# A nanobody against a PAS domain-containing protein

The target is a PAS domain-containing protein from Gammaproteobacteria: MNALDRSMAIVELGLDGKVIRANDNFLRIMGYRAEQILGVAHSDLCPTALVRSSAYNEFWGRLRAGEFVSGTFQRIGADGRKVWLEASYSPVMDEQGKVCKVVKFALDVTQKVLQDAEANSKLNALD

The starting nanobody, numbered sequentially like the target, is: QVQLQESGGGLVQPGGSLRLSCAASGTISSILALGWYRQAPGKERELVASIFRNGSTSYAESVEGRFTISRDNVKNTLYLQMNSLKPEDTAMYYCRDIREDSWGQGTQVTVSS

Structure prediction before any mutation:
Amino acid sequence: MNALDRSMAIVELGLDGKVIRANDNFLRIMGYRAEQILGVAHSDLCPTALVRSSAYNEFWGRLRAGEFVSGTFQRIGADGRKVWLEASYSPVMDEQGKVCKVVKFALDVTQKVLQDAEANSKLNALD
Amino acid sequence: QVQLQESGGGLVQPGGSLRLSCAASGTISSILALGWYRQAPGKERELVASIFRNGSTSYAESVEGRFTISRDNVKNTLYLQMNSLKPEDTAMYYCRDIREDSWGQGTQVTVSS
């Protein structure tokens, strides 16, 4: 187990979009037990509005084509809580040079997102 | 989108039992997690029980041992069996897919002496 595994949330995803593996940090942040999330679709962890969007299909299209994707994403935890992840998705190639899976590295930025939103709301209200 | 409709609430004496039902308009076997929530007067809604696609369940500490969540994937119905009811269990009860933000009408449970 390396230093990244202890400091970051890590998820391995198949090209079918299903969770192959998730480390303890990811499970804790999202509120799942391992048996509840292995084999679950990545779309099951996303807000339904996003999953229905063309942006979601384009996101997976980019990953399957071998493109790295990063950003700040909202996800849905096991009890329905909204979690904000600053994440990078890295396609992994097989021996033939074809994408075979995707590794996600993520940090929980929920408190920062909430604090920034509160600060902006207070500034707007002072006028 | 699967629509969920609560029923089975009512007036019951302390120590009594009720079974709540949540009828779905479509297939529920693929939903990652379904939950029963409740809201007592003057309090926030709270999750009291959940059931996951793999069959595992979770309960709030206040209801563990007394409430049982279950589902029937053939009838597309979620249940909450509530035993040993207490006045503190009086609330409007709602069922929901944990990913959705909308709430149904709910079903009232009143436990009175």
């Amino acid at each position: 187990m390396n230093a990244l595994d202890r400091s970051m949330a890590i998820v391995e995803l198949g090209l079918d979009g299903k969770v192959i593996r998730a480390n303890d940090n990811f499970l804790r942040i999202m509120g799942y037990r391992a048996e509840q999330i292995l084999g679950v679709a990545h779309s099951d962890l996303c807000p339904t509005a996003l999953v229905r969007s063309s942006a979601y299909n384009e996101f997976w299209g980019r990953l399957r084509a071998g493109e790295f994707v990063s950003g700040t994403f909202q996800r849905i935890g096991a009890d329905g809580r909204k979690v904000w992840l600053e994440a990078s998705y890295s396609p992994v190639m097989d021996e033939q040079g074809k994408v075979c899976k995707v590794v996600k590295f993520a940090l929980d930025v929920t408190q920062k997102v909430l604090q920034d939103a509160e600060a902006n709301s207070k500034l707007n209200a002072l006028d | 989108q699967v629509q969920l409709q609560e029923s089975g609430g009512g007036l019951v004496q302390p120590g009594g039992s009720l079974r709540l039902s949540c009828a779905a308009s479509g297939t529920i076997s693929s939903i990652l997690a379904l939950g029963w929530y409740r809201q007592a007067p003057g309090k926030e809604r709270e999750l009291v029980a959940s059931i996951f696609r793999n069959g595992s369940t979770s309960y709030a500490e206040s209801v563990e041992g007394r409430f049982t969540i279950s589902r029937d994937n053939v009838k597309n119905t979620l249940y909450l069996q509530m035993n040993s009811l207490k006045p503190e269990d009086t609330a409007m009860y709602y069922c929901r897919d944990i990913r959705e933000d909308s709430w149904g009408q709910g079903t009232q449970v009143t436990v009175s002496s």

All structures here are computed, and every binding outcome is a prediction drawn from them, not a measurement.

## The CDR loops and their charged contacts

Trial 1 introduces N54R/I98A/E100Y, which, according to the structural model, greatly decreases binding. In the starting design, CDR2 residue N54 hydrogen-bonds to the backbone of target E35, while in CDR3, I98 rests against target A78 and E100 grazes target T48 and R52. The variant cannot be placed reliably, so the loss cannot be traced to one mutation.

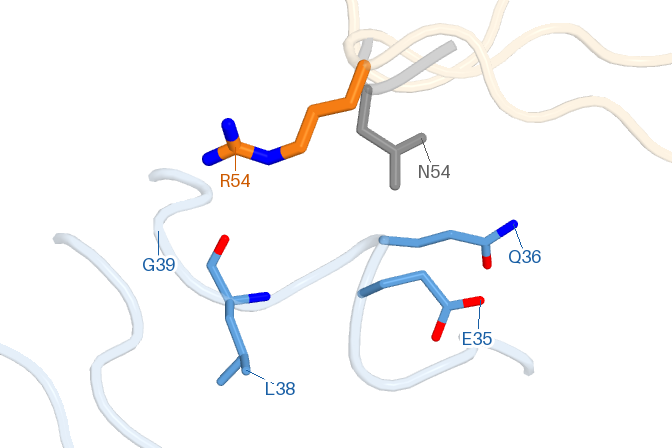
N54R, laid onto the parent's pose near target E35, Q36 and L38, with the old side chain gray, the new one orange and target residues blue. These views use one predicted model apiece and draw its polar contacts as dashes; some don't hold up in repeat predictions, and the text doesn't count them.

Trial 2 tests D101E, and there is reason to expect that binding is neither appreciably stronger nor weaker. The CDR3 aspartate forms a salt bridge with target K82. Glutamate, one methylene longer, keeps the bridge and also lies against the lysine. Either acid appears to serve, and the starting design remains the parent sequence.

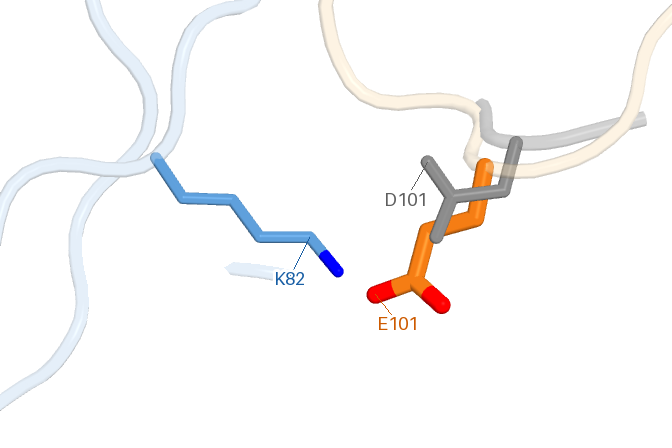
D101E beside target K82.

In trial 3, L32N/R53I/R99H makes the predicted interaction far weaker than that of the parent sequence. CDR1 residue L32 normally nestles against target Y32, V40 and D44. Binder R53 and R99 both form salt bridges with D44, and R99 also hydrogen-bonds to the backbone of target S43 and C46. No dependable pose emerges, plausibly because a hydrophobic contact and the charges around D44 disappear together.

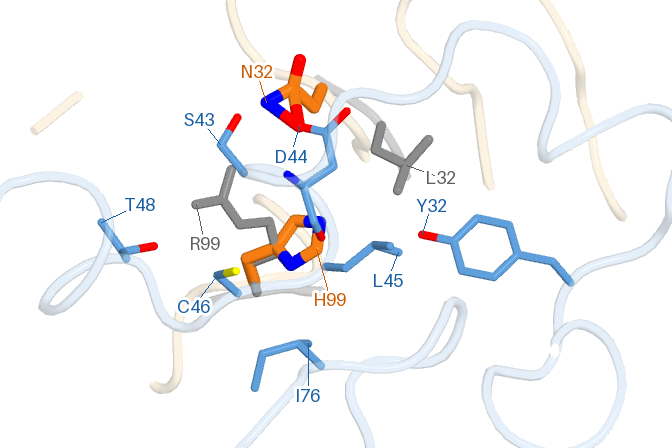
R99H and L32N among target Y32, D44, C46 and I76.

## CDR2 and the surface around target Q36

In trial 4, the grip of the F52R/S56W/E100K variant is predicted to loosen sharply. The parent's F52 lies against target Y32, Q36 and A78, and its S56 hydrogen-bonds to Q36. The mutations replace a packed ring with a charge, enlarge a small polar residue and reverse a CDR3 charge. Any could matter, and the variant's position is too uncertain to separate them.

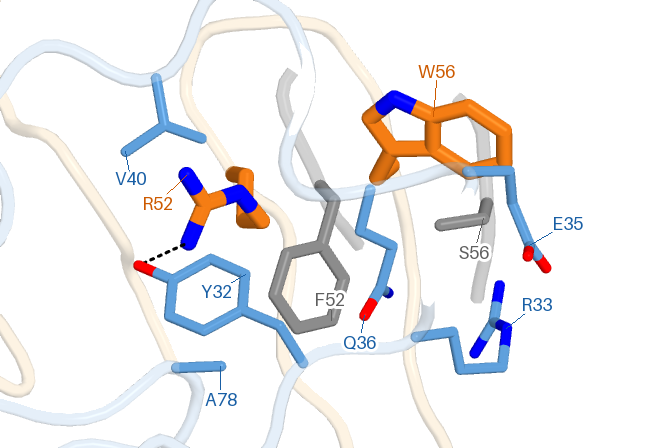
F52R and S56W near target Y32, R33, Q36 and A78.

Trial 5 brings R53N/N54L/E100S, and the model indicates a large decrease in binding. Asparagine cannot reproduce the salt bridge from binder R53 to target D44, and leucine lacks the amide with which N54 can bond to the target backbone. These are reasonable suspects, although no trustworthy complex is available to confirm them.

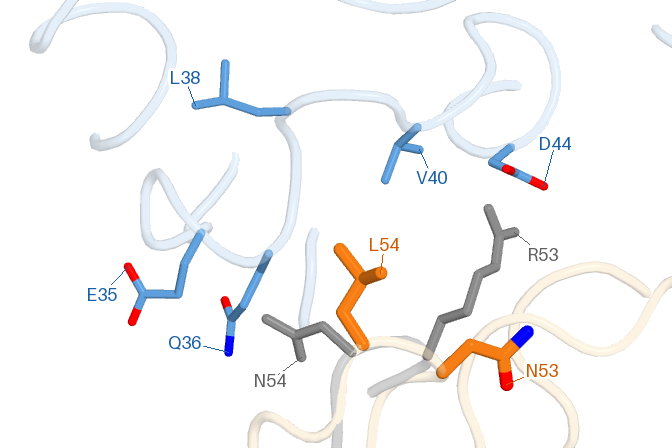
N54L and R53N, overlaid on the parent's pose near target E35, V40 and D44.

Trial 6 tests N54K/S56Q, which is expected to make binding weaker. Here a complex does form in the model. Binder K54 bonds to the backbone of target L38 instead of E35, while Q56 takes over the E35 backbone and lies against target Q36, giving up serine's hydrogen bond to it. The longer side chains find partners, but the original short ones may suit the spacing better.

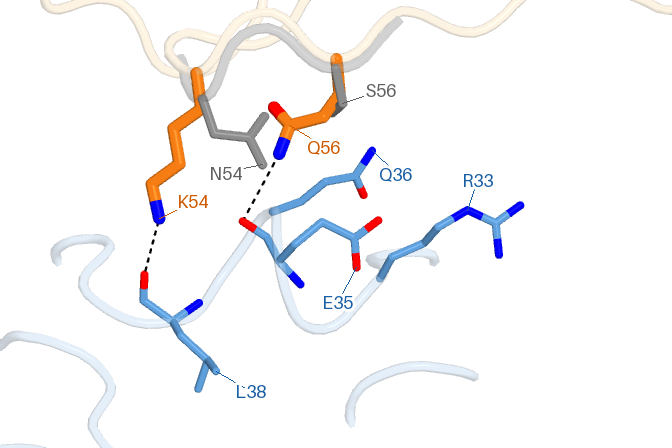
S56Q and N54K with target E35, Q36 and L38.

In trial 7, A33I/S58E/E100S gives a much weaker predicted interaction than the parent sequence. All three positions make only glancing contact beforehand: binder A33 with target A78, S58 with target R33, and E100 with target T48 and R52. A glutamate near R33 might seem attractive, yet the variant has no reliable pose. The old contacts do not explain so large a loss.

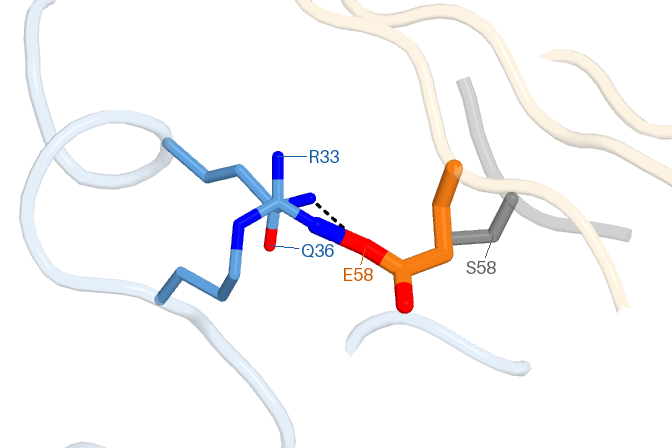
S58E near target R33 and Q36.

In trial 8, the modelled grip of F52S/I98Y/E100V loosens greatly. Serine removes the ring that binder F52 sets against target Y32, Q36 and A78, while tyrosine adds bulk where binder I98 already meets A78. A gap beside a crowded spot could spoil the fit, but without a credible pose this remains conjecture.

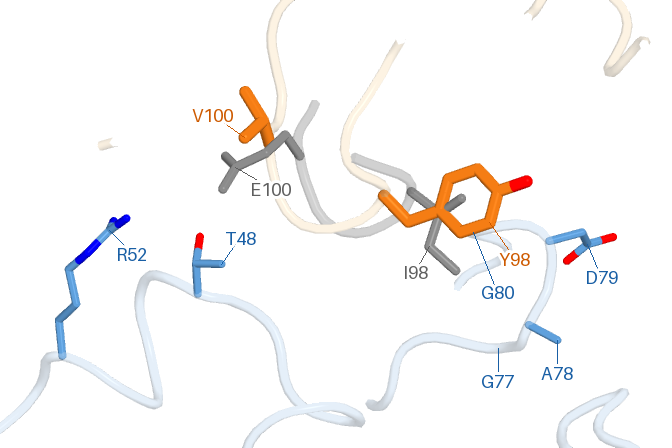
I98Y and E100V, superimposed on the parent's pose near target T48, R52, A78 and D79.

Trial 9 introduces R53N/S56R/T57I, which the structural model marks as a steep decrease in binding. The binder gives up the charge that pairs with target D44 and the hydroxyl that bonds to target Q36, and T57 had only brushed target R33. The new arginine might be repelled by R33, though the variant's placement is unresolved.

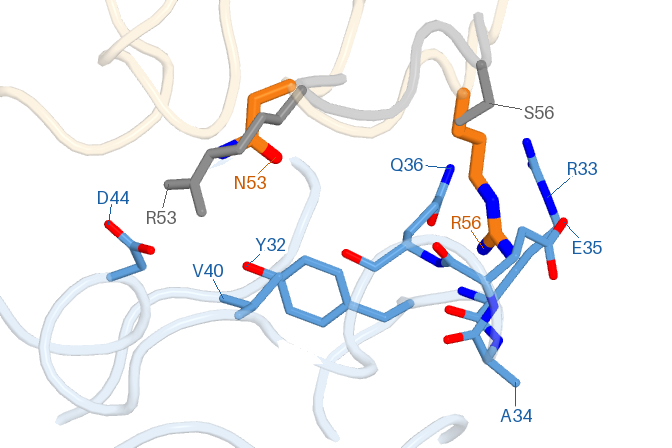
S56R and R53N, laid onto the parent's pose near target R33, Q36 and D44.

## CDR3, its neighbours and the target's 76–82 segment

Trial 10 tests T57E/R99L/D101T, and there is reason to expect far weaker binding. Leucine cannot make R99's bonds to target S43, C46 and D44, and threonine cannot form D101's salt bridge with target K82. With no convincing pose and three simultaneous mutations, this says little about any one replacement.

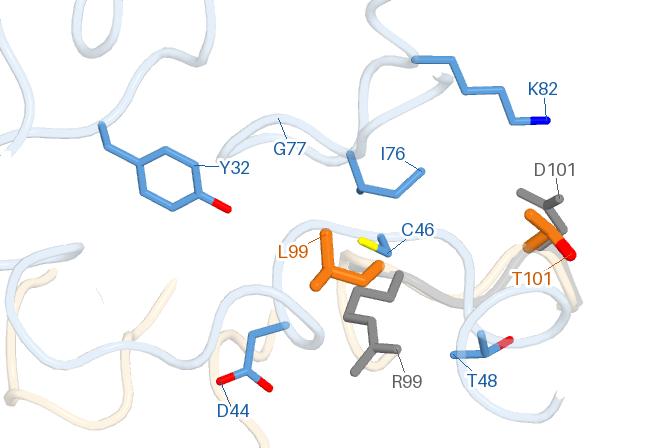
R99L and D101T, overlaid on the parent's pose near target D44, C46, I76 and K82.

In trial 11, S56K/D101N makes the predicted interaction much weaker than the parent's. A long cation replaces the serine bonded to target Q36, and a neutral amide replaces the acid paired with target K82. Both make the binder more positive near basic target residues, which may be why no settled complex appears.

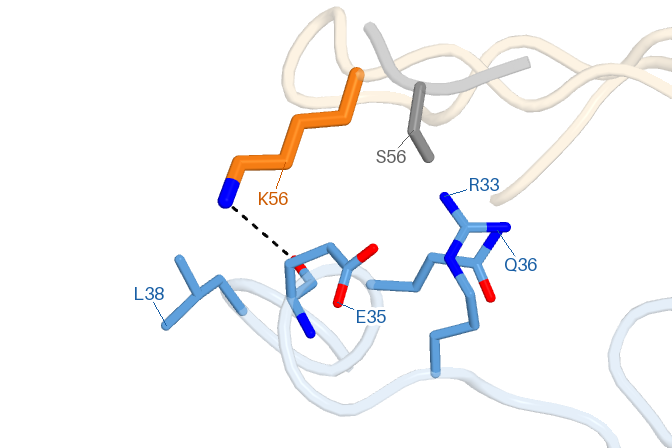
S56K near target R33, E35 and Q36.

In trial 12, the grip of the A33I/I98V variant is predicted to tighten. CDR1 residue A33 only skimmed target A78, whereas I33 sits against both A78 and target Y32. The smaller V98 retreats to light contact with target I76 and residues 78–80, and binder F52 loses its contact with A78.

Hydrophobic bulk thus shifts from CDR3 to CDR1. Since A33I also appears in the unfavourable trial 7, its effect may depend on its companions, and the credit belongs to the pair. This variant becomes the parent sequence.

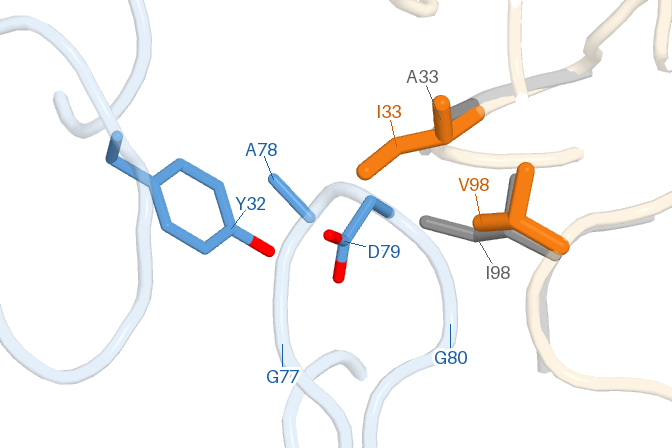
I98V and A33I with target Y32, A78, D79 and G80.

Trial 13 brings I33Y/F52S/R99H, which, according to the model, greatly decreases binding. Binder I33 and F52 both lean on target Y32, and R99 now lies along target D44 and I76 while bonding to the C46 backbone. The variant cannot be positioned with confidence, and nothing suggests that a ring at 33 compensates for the one removed at 52.

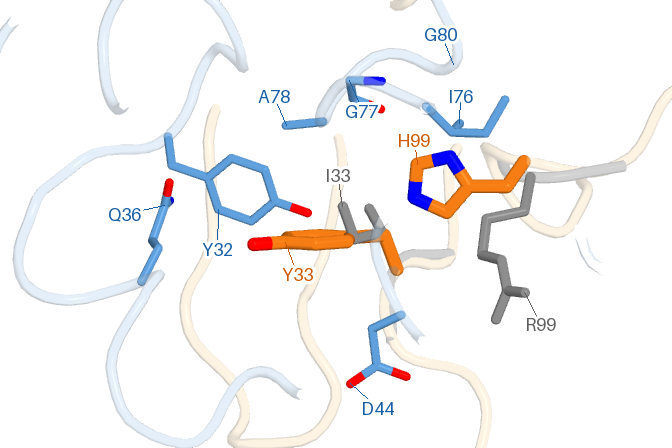
R99H and I33Y, superimposed on the parent's pose near target Y32, D44, I76 and A78.

Trial 14 tests S56V/E100L, which is expected to make binding far weaker. In this parent, S56 hydrogen-bonds to target R33 as well as Q36, and E100 just reaches target T48. Valine is small but has no hydroxyl, so size alone may not suffice at 56. The pose is undetermined, however, and E100L could share the responsibility.

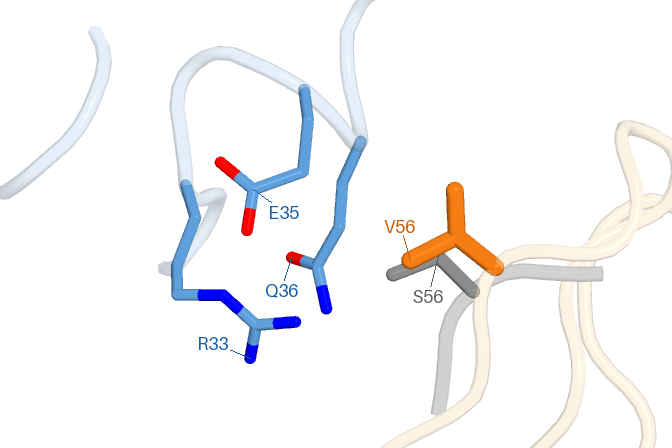
S56V beside target R33, E35 and Q36.

In trial 15, R99K makes the predicted interaction stronger than that of the parent sequence. Lysine retains the contacts with target D44, I76 and the C46 backbone, and restores a hydrogen bond to the S43 backbone. Nearby, binder V98 settles against target D79 and E100 bonds to target T48, although D101 loses its salt bridge with K82. The slimmer side chain may let CDR3 seat more closely. R99K is carried forward.

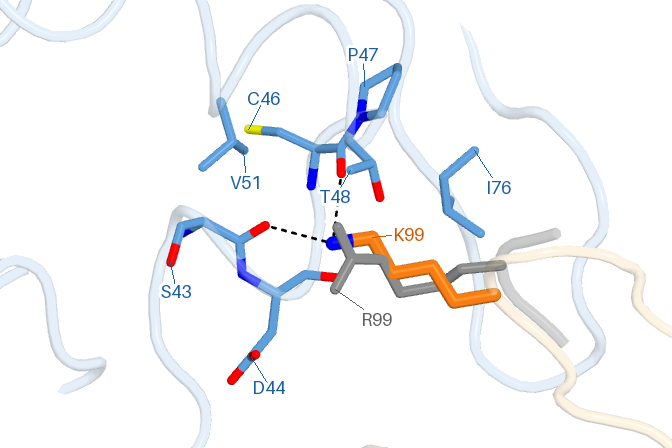
R99K among target S43, D44, C46, T48 and I76.

## The patch around target Y32 and D44

In trial 16, the computed grip of F52L/N54T loosens markedly. In the current parent, F52 touches target Y32, Q36 and A78, but leucine reaches only Q36. Binder N54 bonds to the backbone of target E35 and L38, while threonine holds no lasting contact. Each replacement keeps the general character of the original, yet both seem to fall short in reach or shape.

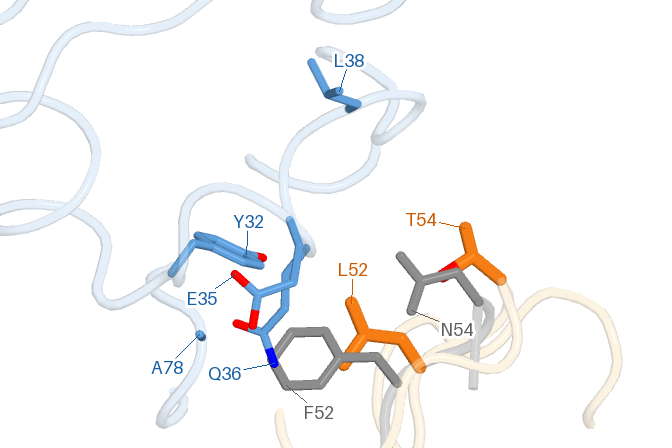
F52L and N54T with target Y32, E35, Q36, L38 and A78.

Trial 17 introduces R53H alone, and the structural model shows a large decrease in binding. The salt bridge with target D44 gives way to a contact with target V40. Histidine is shorter and mostly uncharged at neutral pH, so the ion pair is the likely missing ingredient. This agrees with the earlier variants that lacked R53.

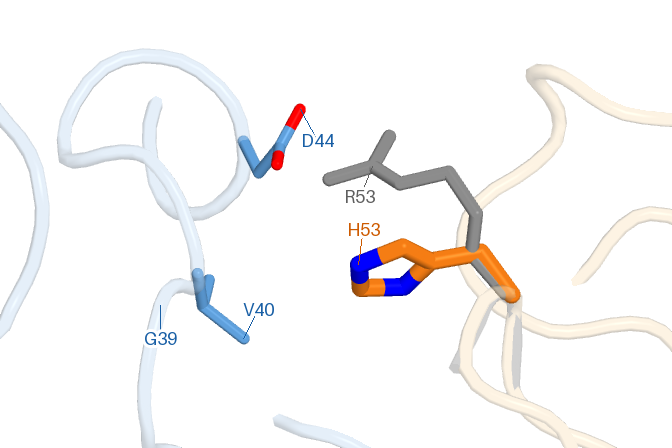
R53H near target G39, V40 and D44.

Trial 18 tests I31V/L32F/K99I, and there is reason to expect stronger binding. Binder position 31 has no persistent contact before or after. L32 was touching only target D44, whereas F32 spreads across target Y32, V40, D44 and L45. I99 exchanges lysine's backbone hydrogen bonds for packing against target L45, C46 and P47. Binder R96 gains a hold on target G80 and E100 on P47, while V98 leaves D79.

The broader nonpolar contact plausibly outweighs the lost bonds, though no mutation is isolated. Position 99 evidently need not be charged in this setting. The variant becomes the parent sequence.

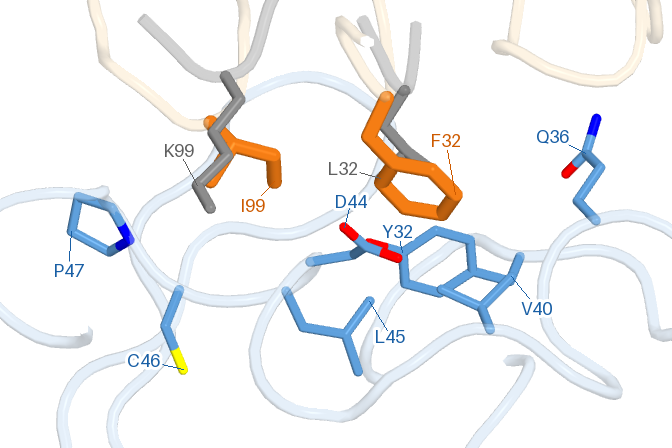
K99I and L32F against target Y32, V40, D44, L45, C46 and P47.

In trial 19, F52Y/R53Y/S58V makes the predicted interaction far weaker than the parent's. It adds a hydroxyl to the ring lying against target Y32 and Q36, removes the charge facing D44, and strips the hydroxyl with which S58 now bonds to target R33 and Q36. No reliable pose results. Given trial 17, losing R53 could be enough, and the mutations are not kept.

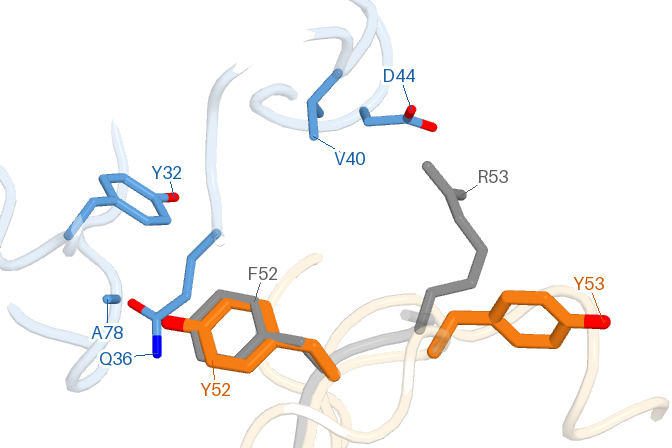
F52Y and R53Y, laid onto the parent's pose near target Y32, Q36 and D44.

## The assembled interface

The best design is that of trial 18, which carries I31V/L32F/A33I/I98V/R99I relative to the start. It is predicted to bind far better, with a confidently modelled interface.

Its sequence is: QVQLQESGGGLVQPGGSLRLSCAASGTISSVFILGWYRQAPGKERELVASIFRNGSTSYAESVEGRFTISRDNVKNTLYLQMNSLKPEDTAMYYCRDVIEDSWGQGTQVTVSS

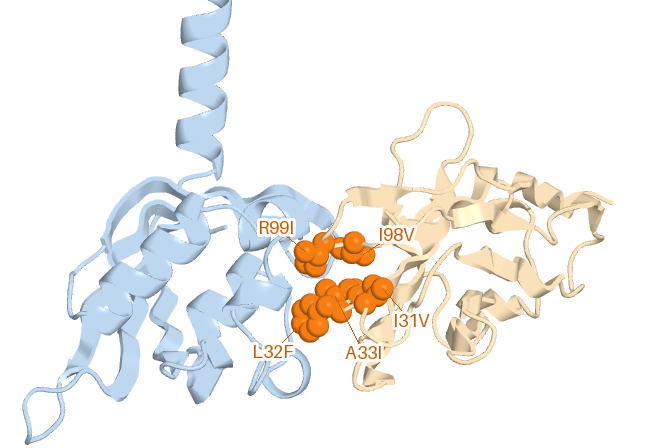
The whole final complex, with the target pale blue, the binder pale orange and side chains that differ from the start shown as orange spheres.

## What the target wants from a binder

The predictions favor a hydrophobic core against target Y32, V40, L45, P47 and A78, supplied by aromatic residues at binder positions 32 and 52 and isoleucines at 33 and 99. The support for most of these comes from combinations, including the pairing of I33 with the smaller V98.

Around that core, the models favor arginine at binder 53 for target D44, the requirement best supported by a single mutation. They also favor short polar CDR2 side chains: N54 for the target E35 backbone, and S56 and S58 for target R33 and Q36. In CDR3, E100 bonds to target T48 and an acid at 101 pairs with K82, while R96 and the framework residues Y37 and L47 hold the target's D79–G80 turn.

The predictions argue against removing the charge at 53, shrinking the ring at 52, or making the small polar CDR2 residues long or hydrophobic. Every variant that alters CDR2 is predicted to bind worse, though usually with other mutations present, and the modelled gains all come from reshaping CDR1 and CDR3.